Nanobody swaps against bacterial KhpA, worked through one at a time

Target, the RNA-binding protein KhpA from bacteria: MTTTSSGLVTMLETLVKAFVDHPDSVQASEGSRLDALVVELKVDPEDLGRVIGRQGRTARALRTLVGLAGQKTGKRIILQILE

Starting nanobody and first reference, numbered sequentially along the chain: QVQLQESGGGLVQAGGSLRLSCAASGSIFGIVDEGWYRQAPGKQRELVAAISSDGNILYANSVKGRFTISRDNAANTVYLQMNSLKPEDTAVYYCNVYIERYGLTIHEYWGQGTQVTVSS

Backbone model:
Amino acid sequence: MTTTSSGLVTMLETLVKAFVDHPDSVQASEGSRLDALVVELKVDPEDLGRVIGRQGRTARALRTLVGLAGQKTGKRIILQILE
Amino acid sequence: QVQLQESGGGLVQAGGSLRLSCAASGSIFGIVDEGWYRQAPGKQRELVAAISSDGNILYANSVKGRFTISRDNAANTVYLQMNSLKPEDTAVYYCNVYIERYGLTIHEYWGQGTQVTVSS
Repeated sequence: MTTTSSGLVTMLETLVKAFVDHPDSVQASEGSRLDALVVELKVDPEDLGRVIGRQGRTARALRTLVGLAGQKTGKRIILQILE
Repeated sequence: QVQLQESGGGLVQAGGSLRLSCAASGSIFGIVDEGWYRQAPGKQRELVAAISSDGNILYANSVKGRFTISRDNAANTVYLQMNSLKPEDTAVYYCNVYIERYGLTIHEYWGQGTQVTVSS
């Protein structure tokens, strides 16, 4: 049973590494603030477009998955993609 | 710039209802998550309810079944319907919004707060 946010970071990194050109540059981390988990994702600048996707569709899909995976925490889940 | 304005607070008898509104104005590009927090005197600010852009909803255990969060995307407004109010619900209620710019930077905004007082 894994209800921790560390599993969330691992899931996100694994998923993003699967579709970017520079998987070794993929880093995810988390922090807490007022019952929110802020998950930060950093990728190679050349992969930003791929991670965001056309009209932001990929970023929204990632945020939906991260939010779903984080539901057990009882916290708001905010995905921030760093430039 | 984004500004949030809460409204709908006031005095109500225990068992009563109030509907809070939080209207967002200014340069709104993409709303990621909207929520309500509350803070009673001498207490820490605590999450009451949140709704994501995808419709995922979270409630504090103390308000489940009594409070309902909803959103009107066209009006950039989030609502908190508060039923079966109890004296322990007395607090200043704050709207909190996370807004993204093009999938990247997320900005956090807070409203000024609206007082809810529930008398016994």

Every structure and binding effect described here comes from computer prediction; nothing was measured in a laboratory.

1. The first variant combines G35T in CDR1, N56R in CDR2 and E108G in CDR3. In the reference, the binder's Gly35 lightly touches the target's Arg76, Asn56 lightly touches Gln71, and Glu108 forms a salt bridge with Arg33. Together, the three swaps are predicted to make binding much weaker, so the reference stays as it was. The model gives no trustworthy placement for this variant, so its new contacts are unknown. A likely factor is the lost charge pair, since glycine has no side chain to offer Arg33, but the three swaps can't be separated.

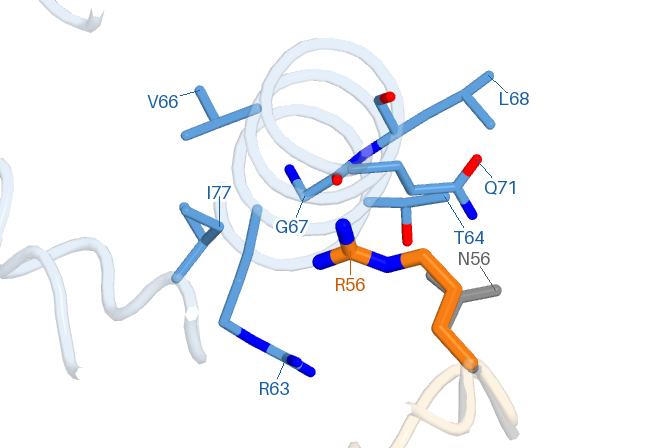
N56R, with the variant laid onto the earlier design's pose: old side chain gray, new one orange, and target residues blue, including Arg63, Thr64 and Gln71. In every panel, a dashed line is a polar contact in that particular model; the description keeps to bonds found in a majority of the models.

2. Next is G103W, in CDR3. Gly103 makes only slight contact with the target's Ala59 and Ile81. Introduced into the reference, G103W is predicted to produce no net change in binding to the target, and the reference is kept. Trp103 still only grazes Ile81. Elsewhere, the binder's Tyr37 shifts its hydrogen bond from the backbone of Leu34 to that of Asp35, and Arg45 gains a salt bridge with Asp35, while Leu47 no longer packs against Asp35. A big aromatic ring probably adds little when it finds so little surface to cover.

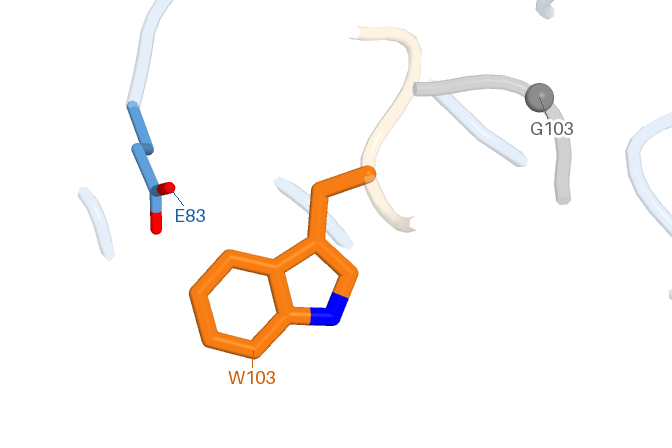
G103W, with the old binder laid onto the new pose, beside the target's Glu83.

3. This variant is E34V, in CDR1. Glu34 sits at the edge of the interface, in light contact with the target's Arg76. Should E34V be made, recognition of the target is predicted to improve, so Val34 is carried forward into a new reference. Val34 touches Arg76 just as lightly as Glu34 did. The one clear gain is elsewhere, where the binder's Glu100 now forms a salt bridge with Arg60. That may contribute, but the contacts at position 34 itself don't explain the result.

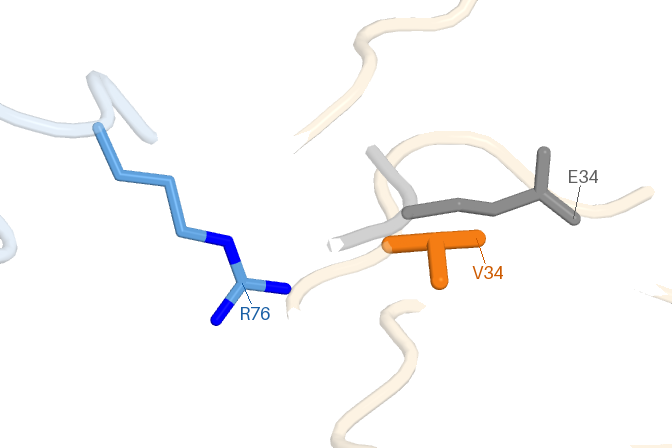
E34V, beside the target's Arg76.

4. Here L58P changes CDR2. Leu58 packs against the target's Gly74, Lys75 and Arg76. L58P is predicted to make binding far weaker, and the reference keeps Leu58. No reliable pose comes out, so there are no new contacts to read. Proline is also nonpolar, so loss of greasiness is a poor explanation; its rigid ring, which restricts the backbone, is a more likely one.

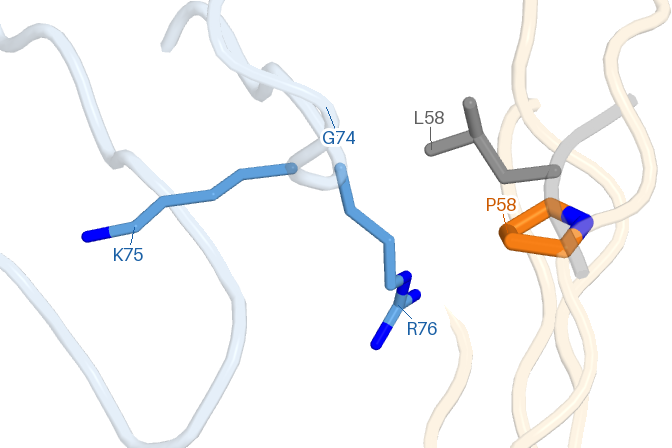
L58P, beside the target's Gly74, Lys75 and Arg76.

5. Three swaps come together: V34W in CDR1, with Y98L and I106A in CDR3. Val34 lightly touches Arg76. Tyr98 hydrogen-bonds to Arg33 and packs against Arg76, Ile78 and Gln80, and Ile106 packs against Gln80. Introduced into the reference, the set is predicted to produce a loss in binding to the target, so none of it is kept. Trp34 still only grazes Arg76, Leu98 keeps just Ile78, and Ala106 has light contact with Arg63 and Gln80. Thr105 gains a hydrogen bond to the backbone of Ile81, but Asp33 loses its packing on Ile78 and Asn96 its backbone hydrogen bond to Arg76. Leucine has no hydroxyl to bond with Arg33, which probably accounts for part of the loss.

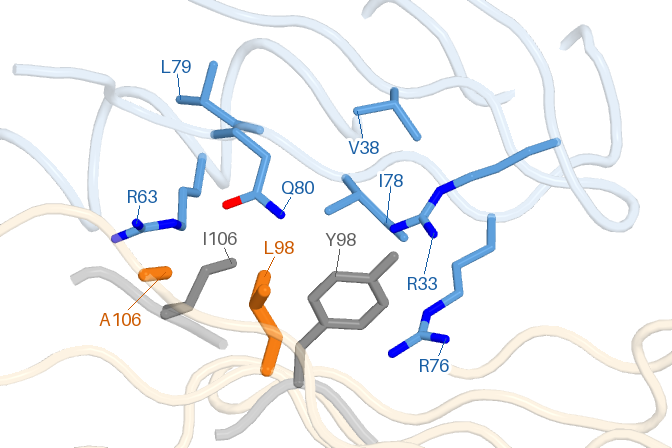
Y98L and I106A, beside target residues including Arg33, Arg76, Ile78 and Gln80.

6. This variant carries V32E and D33K in CDR1 and N96E in CDR3. Val32 brushes the target's Arg63, Asp33 forms a salt bridge with Arg76 and packs against Ile78, and Asn96 hydrogen-bonds to Arg76 through both its backbone and its side chain. Should these swaps be made, recognition of the target is predicted to deteriorate badly, and the reference is unchanged. The model can't place the variant with any certainty. D33K puts a positive charge where a negative one had faced Arg76, so repulsion is a reasonable suspect, though the other two swaps may matter as well.

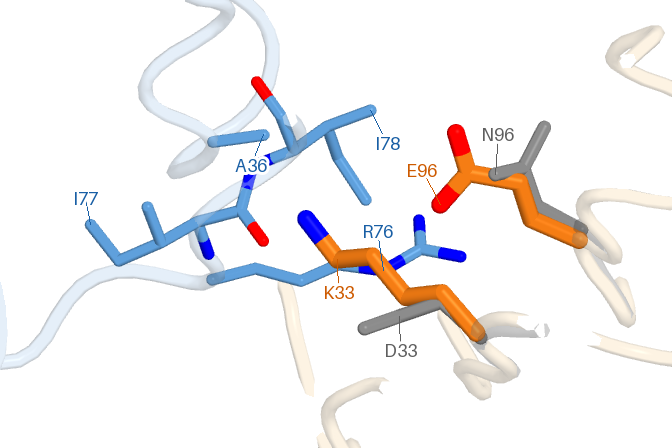
D33K and N96E, with the variant laid onto the earlier design's pose, beside the target's Ala36, Arg76, Ile77 and Ile78.

7. Now CDR3 takes Y102R, L104S and I106G. Tyr102 has no lasting contact with the target, Leu104 packs against Gln55, and Ile106 packs against Gln80. The trio is predicted to make binding stronger, and all three swaps go into the new reference. Arg102 still has no lasting contact. Ser104 lightly touches Ile52, Ile81, Leu82 and Glu83, and Gly106 makes a backbone hydrogen bond to Gln80. Around them, Phe29 now packs against Gln55, Val32 against Arg63, and Thr105 hydrogen-bonds to Arg63 while losing its packing on Glu83. Smaller residues at 104 and 106 may let the loop settle closer, but which swap matters most is unknown.

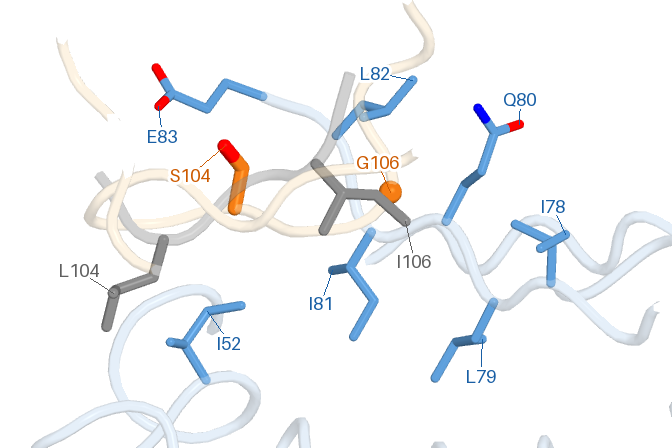
I106G and L104S, beside target residues including Ile52, Gln80, Ile81 and Leu82.

8. The next set is G35A in CDR1, L58F in CDR2 and R102Q in CDR3. Gly35 lightly touches the target's Arg76, Leu58 packs against Lys75 and Arg76, and Arg102 has no lasting contact. Introduced into the reference, these swaps are predicted to produce a loss in binding to the target, so they are dropped. Ala35 now packs against Arg76, but Phe58 only skims Gly74, and Gln102 still reaches nothing stable. Thr105 loses its paired backbone hydrogen bonds with Ile81, and His107 its packing on Leu82. The larger phenylalanine seems to fit this spot less well than leucine, though G35A could also be disturbing the pose.

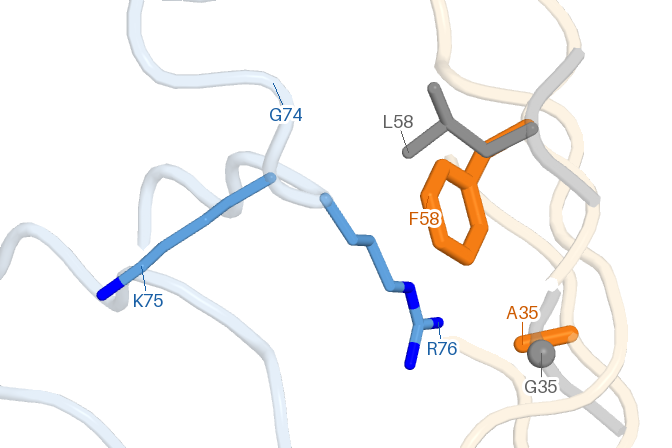
L58F and G35A, beside the target's Gly74, Lys75 and Arg76.

9. This one combines D33N in CDR1, S53A in CDR2 and G103N in CDR3. Asp33 holds its salt bridge with the target's Arg76 and packs against Ile78. Ser53 lightly touches Arg63, and Gly103 lightly touches Leu48 and Ile52. Should the three be made, recognition of the target is predicted to deteriorate severely, and the reference stands. The resulting pose is too uncertain to interpret. Asparagine is close to aspartate in size but carries no charge, so losing the salt bridge with Arg76 is the likeliest contributor.

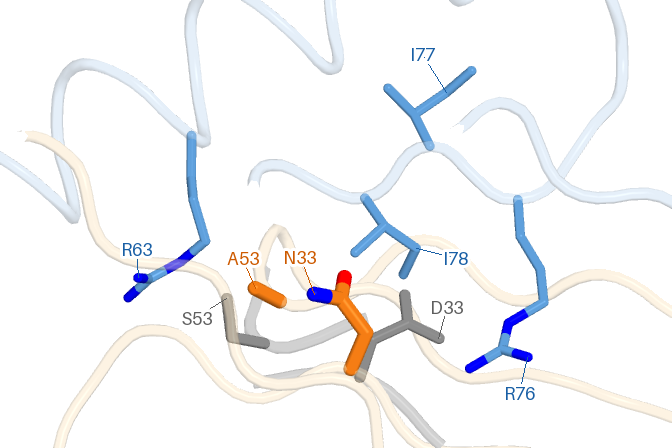
D33N and S53A, with the variant laid onto the earlier design's pose, beside the target's Arg63, Arg76, Ile77 and Ile78.

10. Here G35R in CDR1 joins Y98L and T105G in CDR3. Gly35 lightly touches Arg76. Tyr98 hydrogen-bonds to Arg33 and packs against Arg76 and Ile78. Thr105 hydrogen-bonds to Arg63, pairs backbone to backbone with Ile81 and packs against it. The combination is predicted to make binding much weaker, so the reference is retained. No dependable pose is available. G35R places a positive charge near Arg76, and the other two swaps remove side chains that hydrogen-bond to arginines; any of these could be to blame.

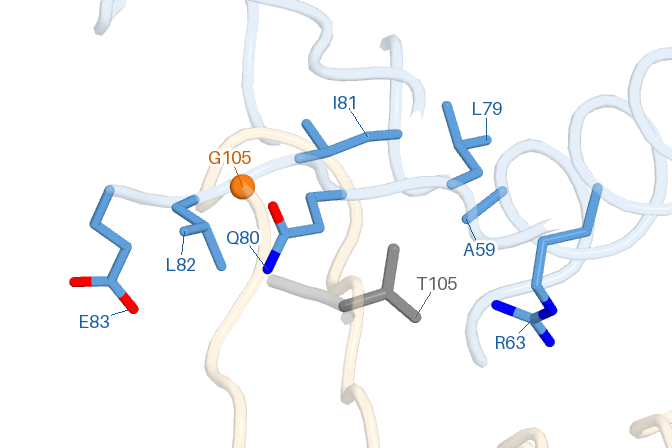
T105G, with the variant laid onto the earlier design's pose, beside target residues including Arg63, Gln80 and Ile81.

11. The swaps are G35Y in CDR1, with N96S and G103K in CDR3. Gly35 lightly touches Arg76, Asn96 hydrogen-bonds to Arg76, and Gly103 brushes Leu48 and Ile52. Introduced into the reference, they are predicted to produce a large loss in binding to the target, and none is carried forward. The model can't say where the new side chains settle. Tyrosine is far bulkier than glycine, so crowding at position 35 is plausible, but this set alone can't show it.

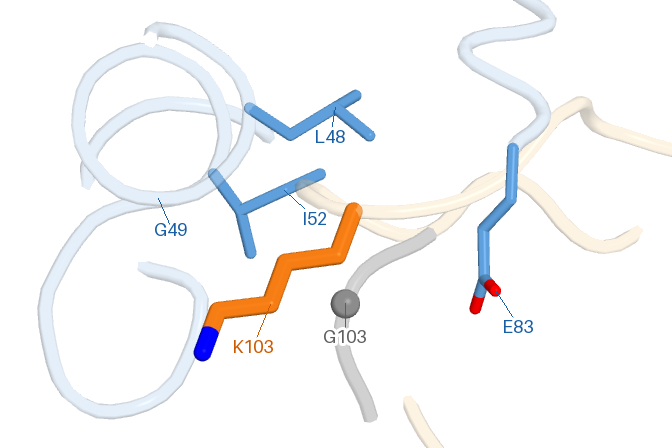
G103K, with the variant laid onto the earlier design's pose, beside the target's Leu48, Gly49, Ile52 and Glu83.

12. A single swap, A50D, alters CDR2. Ala50 packs against the target's Arg76. Should A50D be made, recognition of the target is predicted to deteriorate sharply, and Ala50 stays in the reference. The pose is unreliable. On charge alone, aspartate ought to suit an arginine neighbor, so the contacts don't explain this; perhaps the spot simply favors a small, nonpolar side chain.

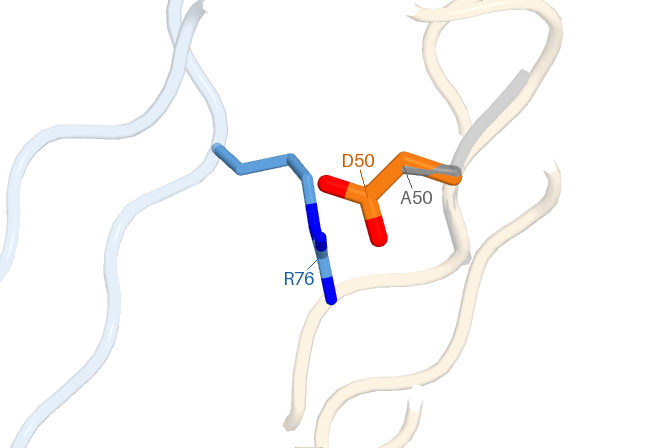
A50D, with the variant laid onto the earlier design's pose, beside the target's Arg76.

13. This variant has V32I in CDR1, L58F in CDR2 and E100G in CDR3. Val32 packs against Arg63, Leu58 against Lys75 and Arg76, and Glu100 forms a salt bridge with Arg63. Together they are predicted to make binding much weaker, so the reference doesn't change. No confident placement emerges. V32I is a mild change, whereas E100G removes a negative charge that had paired with Arg63, which makes it a likelier contributor, with L58F also in play.

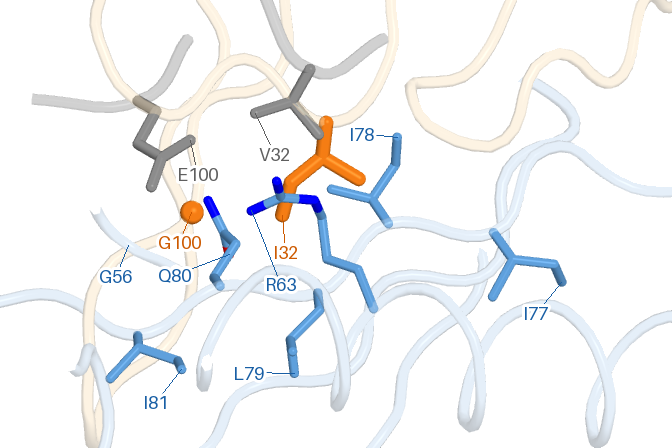
V32I and E100G, with the variant laid onto the earlier design's pose, beside target residues including Gly56, Arg63 and Ile78.

14. T105M is tried by itself in CDR3. Thr105 hydrogen-bonds to the target's Arg63, pairs backbone to backbone with Ile81 and packs against it. Introduced into the reference, T105M is predicted to produce a large loss in binding to the target, and Thr105 is kept. Met105 packs against Leu48 and Ile81, but both sets of hydrogen bonds are gone. Ser53, Asp54 and Tyr98 pick up packing on Arg63, Thr64 and Gln80 respectively, while Asp33, Tyr98 and His107 lose theirs on Ile78, Arg76 and Leu82. Methionine's side chain can't replace threonine's hydrogen bond, and the extra greasy contact apparently doesn't make up for it.

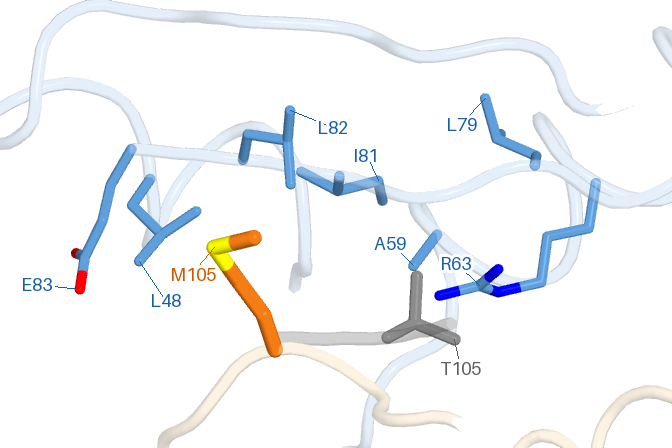
T105M, beside target residues including Leu48, Arg63 and Ile81.

15. Three CDR3 swaps are made: N96S, H107Y and E108W. Asn96 hydrogen-bonds to Arg76, His107 packs against Leu82, and Glu108 forms its salt bridge with Arg33. Should they be made, recognition of the target is predicted to deteriorate greatly, and the reference remains. The variant's contacts can't be read with confidence. Tryptophan has no negative charge to pair with Arg33, a probable part of the problem, though the set doesn't isolate it.

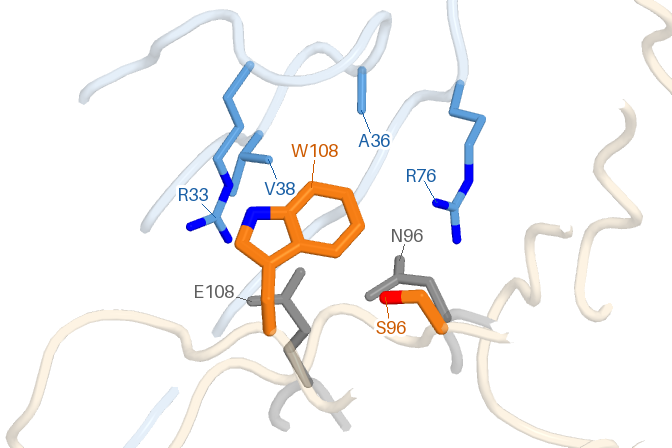
E108W and N96S, with the variant laid onto the earlier design's pose, beside the target's Arg33, Ala36, Val38 and Arg76.

16. L58R returns to CDR2 alone. Leu58 packs against the target's Lys75 and Arg76. L58R is predicted to make binding far weaker, so Leu58 stays. The model offers no firm pose. An added positive charge beside a lysine and an arginine probably meets repulsion.

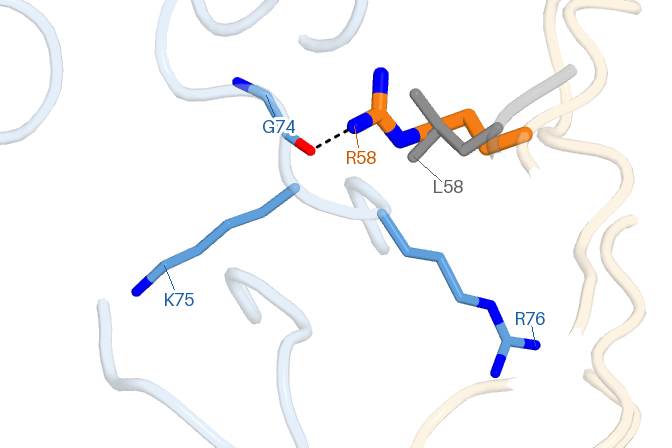
L58R, beside the target's Gly74, Lys75 and Arg76.

17. CDR3 now takes Y98M, G103R and T105Y. Tyr98 hydrogen-bonds to Arg33 and packs against Arg76 and Ile78. Gly103 lightly touches Leu48 and Ile52. Thr105 hydrogen-bonds to Arg63, and pairs with and packs against Ile81. Introduced into the reference, the trio is predicted to produce a gain in binding to the target, and all three swaps enter the new reference. Met98 keeps only Ile78. Arg103 forms a salt bridge with Glu83, hydrogen-bonds to the backbone of Pro45 and packs against Leu48 and Glu83. Tyr105 keeps the backbone pairing with Ile81 and packs against Ala59, Arg60, Arg63, Leu79 and Ile81. Asp33 adds a salt bridge with Arg63 and Ser104 packs against Leu82, although Phe29, Val32 and Asp33 lose packing on Gln55, Arg63 and Ile78. The new charge pair and the broad aromatic ring probably outweigh what Tyr98 gave up, but their shares can't be divided.

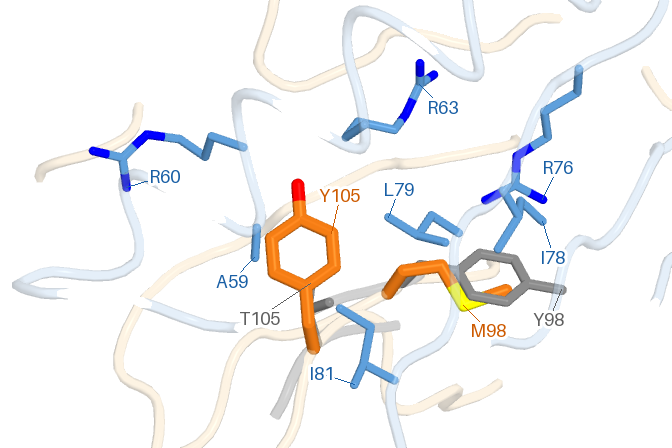
T105Y and Y98M, beside target residues including Arg63, Arg76, Ile78 and Ile81.

18. The swaps are G35D in CDR1, A50Y in CDR2 and E100L in CDR3. Gly35 lightly touches Arg76, Ala50 packs against Arg76, and Glu100 makes slight contact with Ile52, Gln55, Gly56 and Arg60. Should these be made, recognition of the target is predicted to deteriorate heavily, and the reference is untouched. Asp35 gains a salt bridge with Arg76, Tyr50 hydrogen-bonds to Arg63 and packs against Arg76, and Leu100 packs against Gly56. Yet Asp33 loses its own salt bridge with Arg76, Tyr37 its hydrogen bond to the backbone of Leu34, and Leu47 its packing on Arg76. The new aspartate seems to compete for Arg76 rather than add to the grip on it.

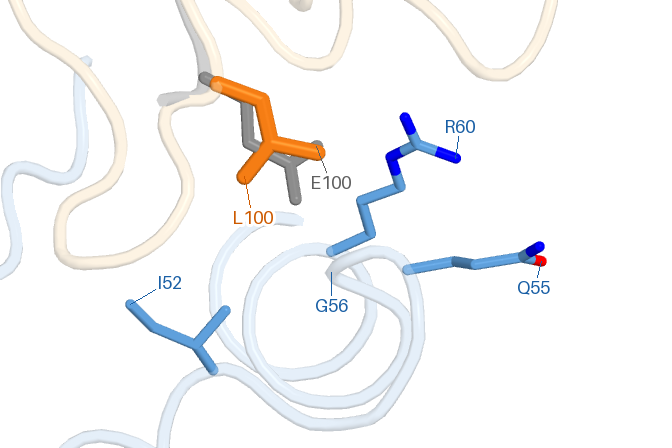
E100L, beside the target's Ile52, Gln55, Gly56 and Arg60.

19. G35Y is tested alone in CDR1. Gly35 lightly touches the target's Arg76. G35Y is predicted to make binding much weaker, so the reference keeps Gly35. Tyr35 does pack against Arg76, but Asp33 loses its salt bridge there, Tyr37 its hydrogen bond to the backbone of Leu34, and Leu47 its backbone hydrogen bond to Asp35. The bulky ring probably pushes better partners aside.

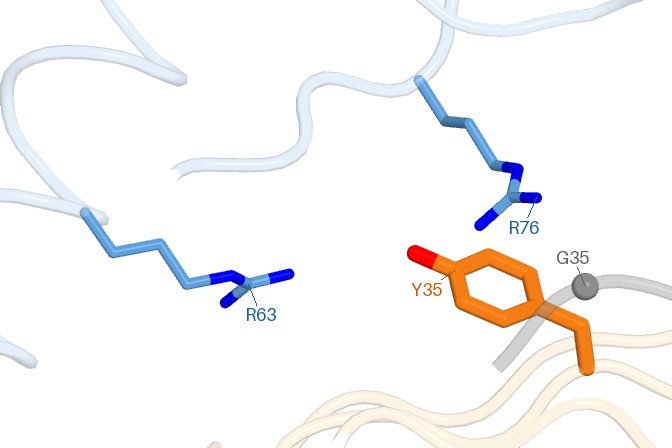
G35Y, beside the target's Arg63 and Arg76.

The best design overall is therefore the reference from variant 17, which carries E34V, Y98M, Y102R, G103R, L104S, T105Y and I106G, and is predicted to bind far better than the starting nanobody: QVQLQESGGGLVQAGGSLRLSCAASGSIFGIVDVGWYRQAPGKQRELVAAISSDGNILYANSVKGRFTISRDNAANTVYLQMNSLKPEDTAVYYCNVMIERRRSYGHEYWGQGTQVTVSS

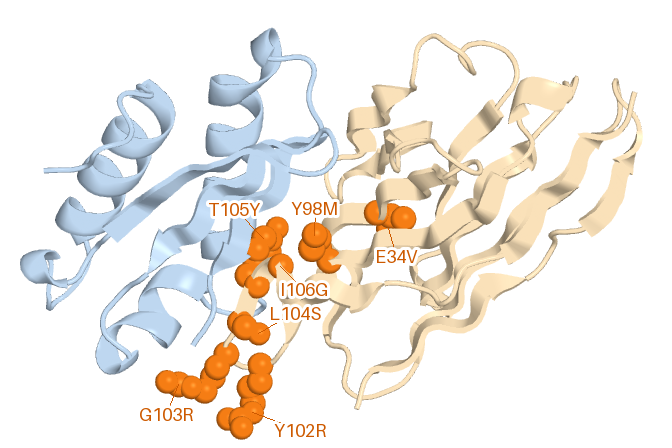
The whole final complex, target pale blue and binder pale orange, with the side chains that differ from the start as orange spheres.

What does KhpA want from a binder? The predictions favor answering its arginines with negative charge. In the final model, the binder's Asp33 pairs with Arg63 and Arg76, and Glu108 with Arg33. Every set that replaces either residue is predicted to do much worse, though always alongside other swaps. Asn96, which hydrogen-bonds to Arg76, shows the same pattern with the same caveat.

Around Arg76, fit seems to matter as much as charge. Position 35 is best left as glycine: tyrosine fails there on its own, and the sets with other residues fail too. Position 50 favors alanine, since aspartate alone is predicted to be much worse. Position 58 favors leucine: proline and arginine each fail alone, and phenylalanine appears only in losing sets.

In CDR3, position 105 should keep its backbone pairing with Ile81 and cover the surface around Arg63. Tyrosine does both in a winning set, while methionine alone loses the pairing and is predicted to be much worse. Arginine at 103 can reach Glu83, but a positive charge there is no guarantee, because lysine sits in a losing set and tryptophan alone changes nothing. Serine at 104 and glycine at 106 arrive together in a winning set, so small residues look welcome without either being proven. Valine at 34 is the one swap predicted to help by itself, for reasons the contacts leave open.

The things to avoid are extra positive charge beside Lys75 and Arg76, bulk at position 35, and any new contact with Arg76 that costs Asp33 its salt bridge.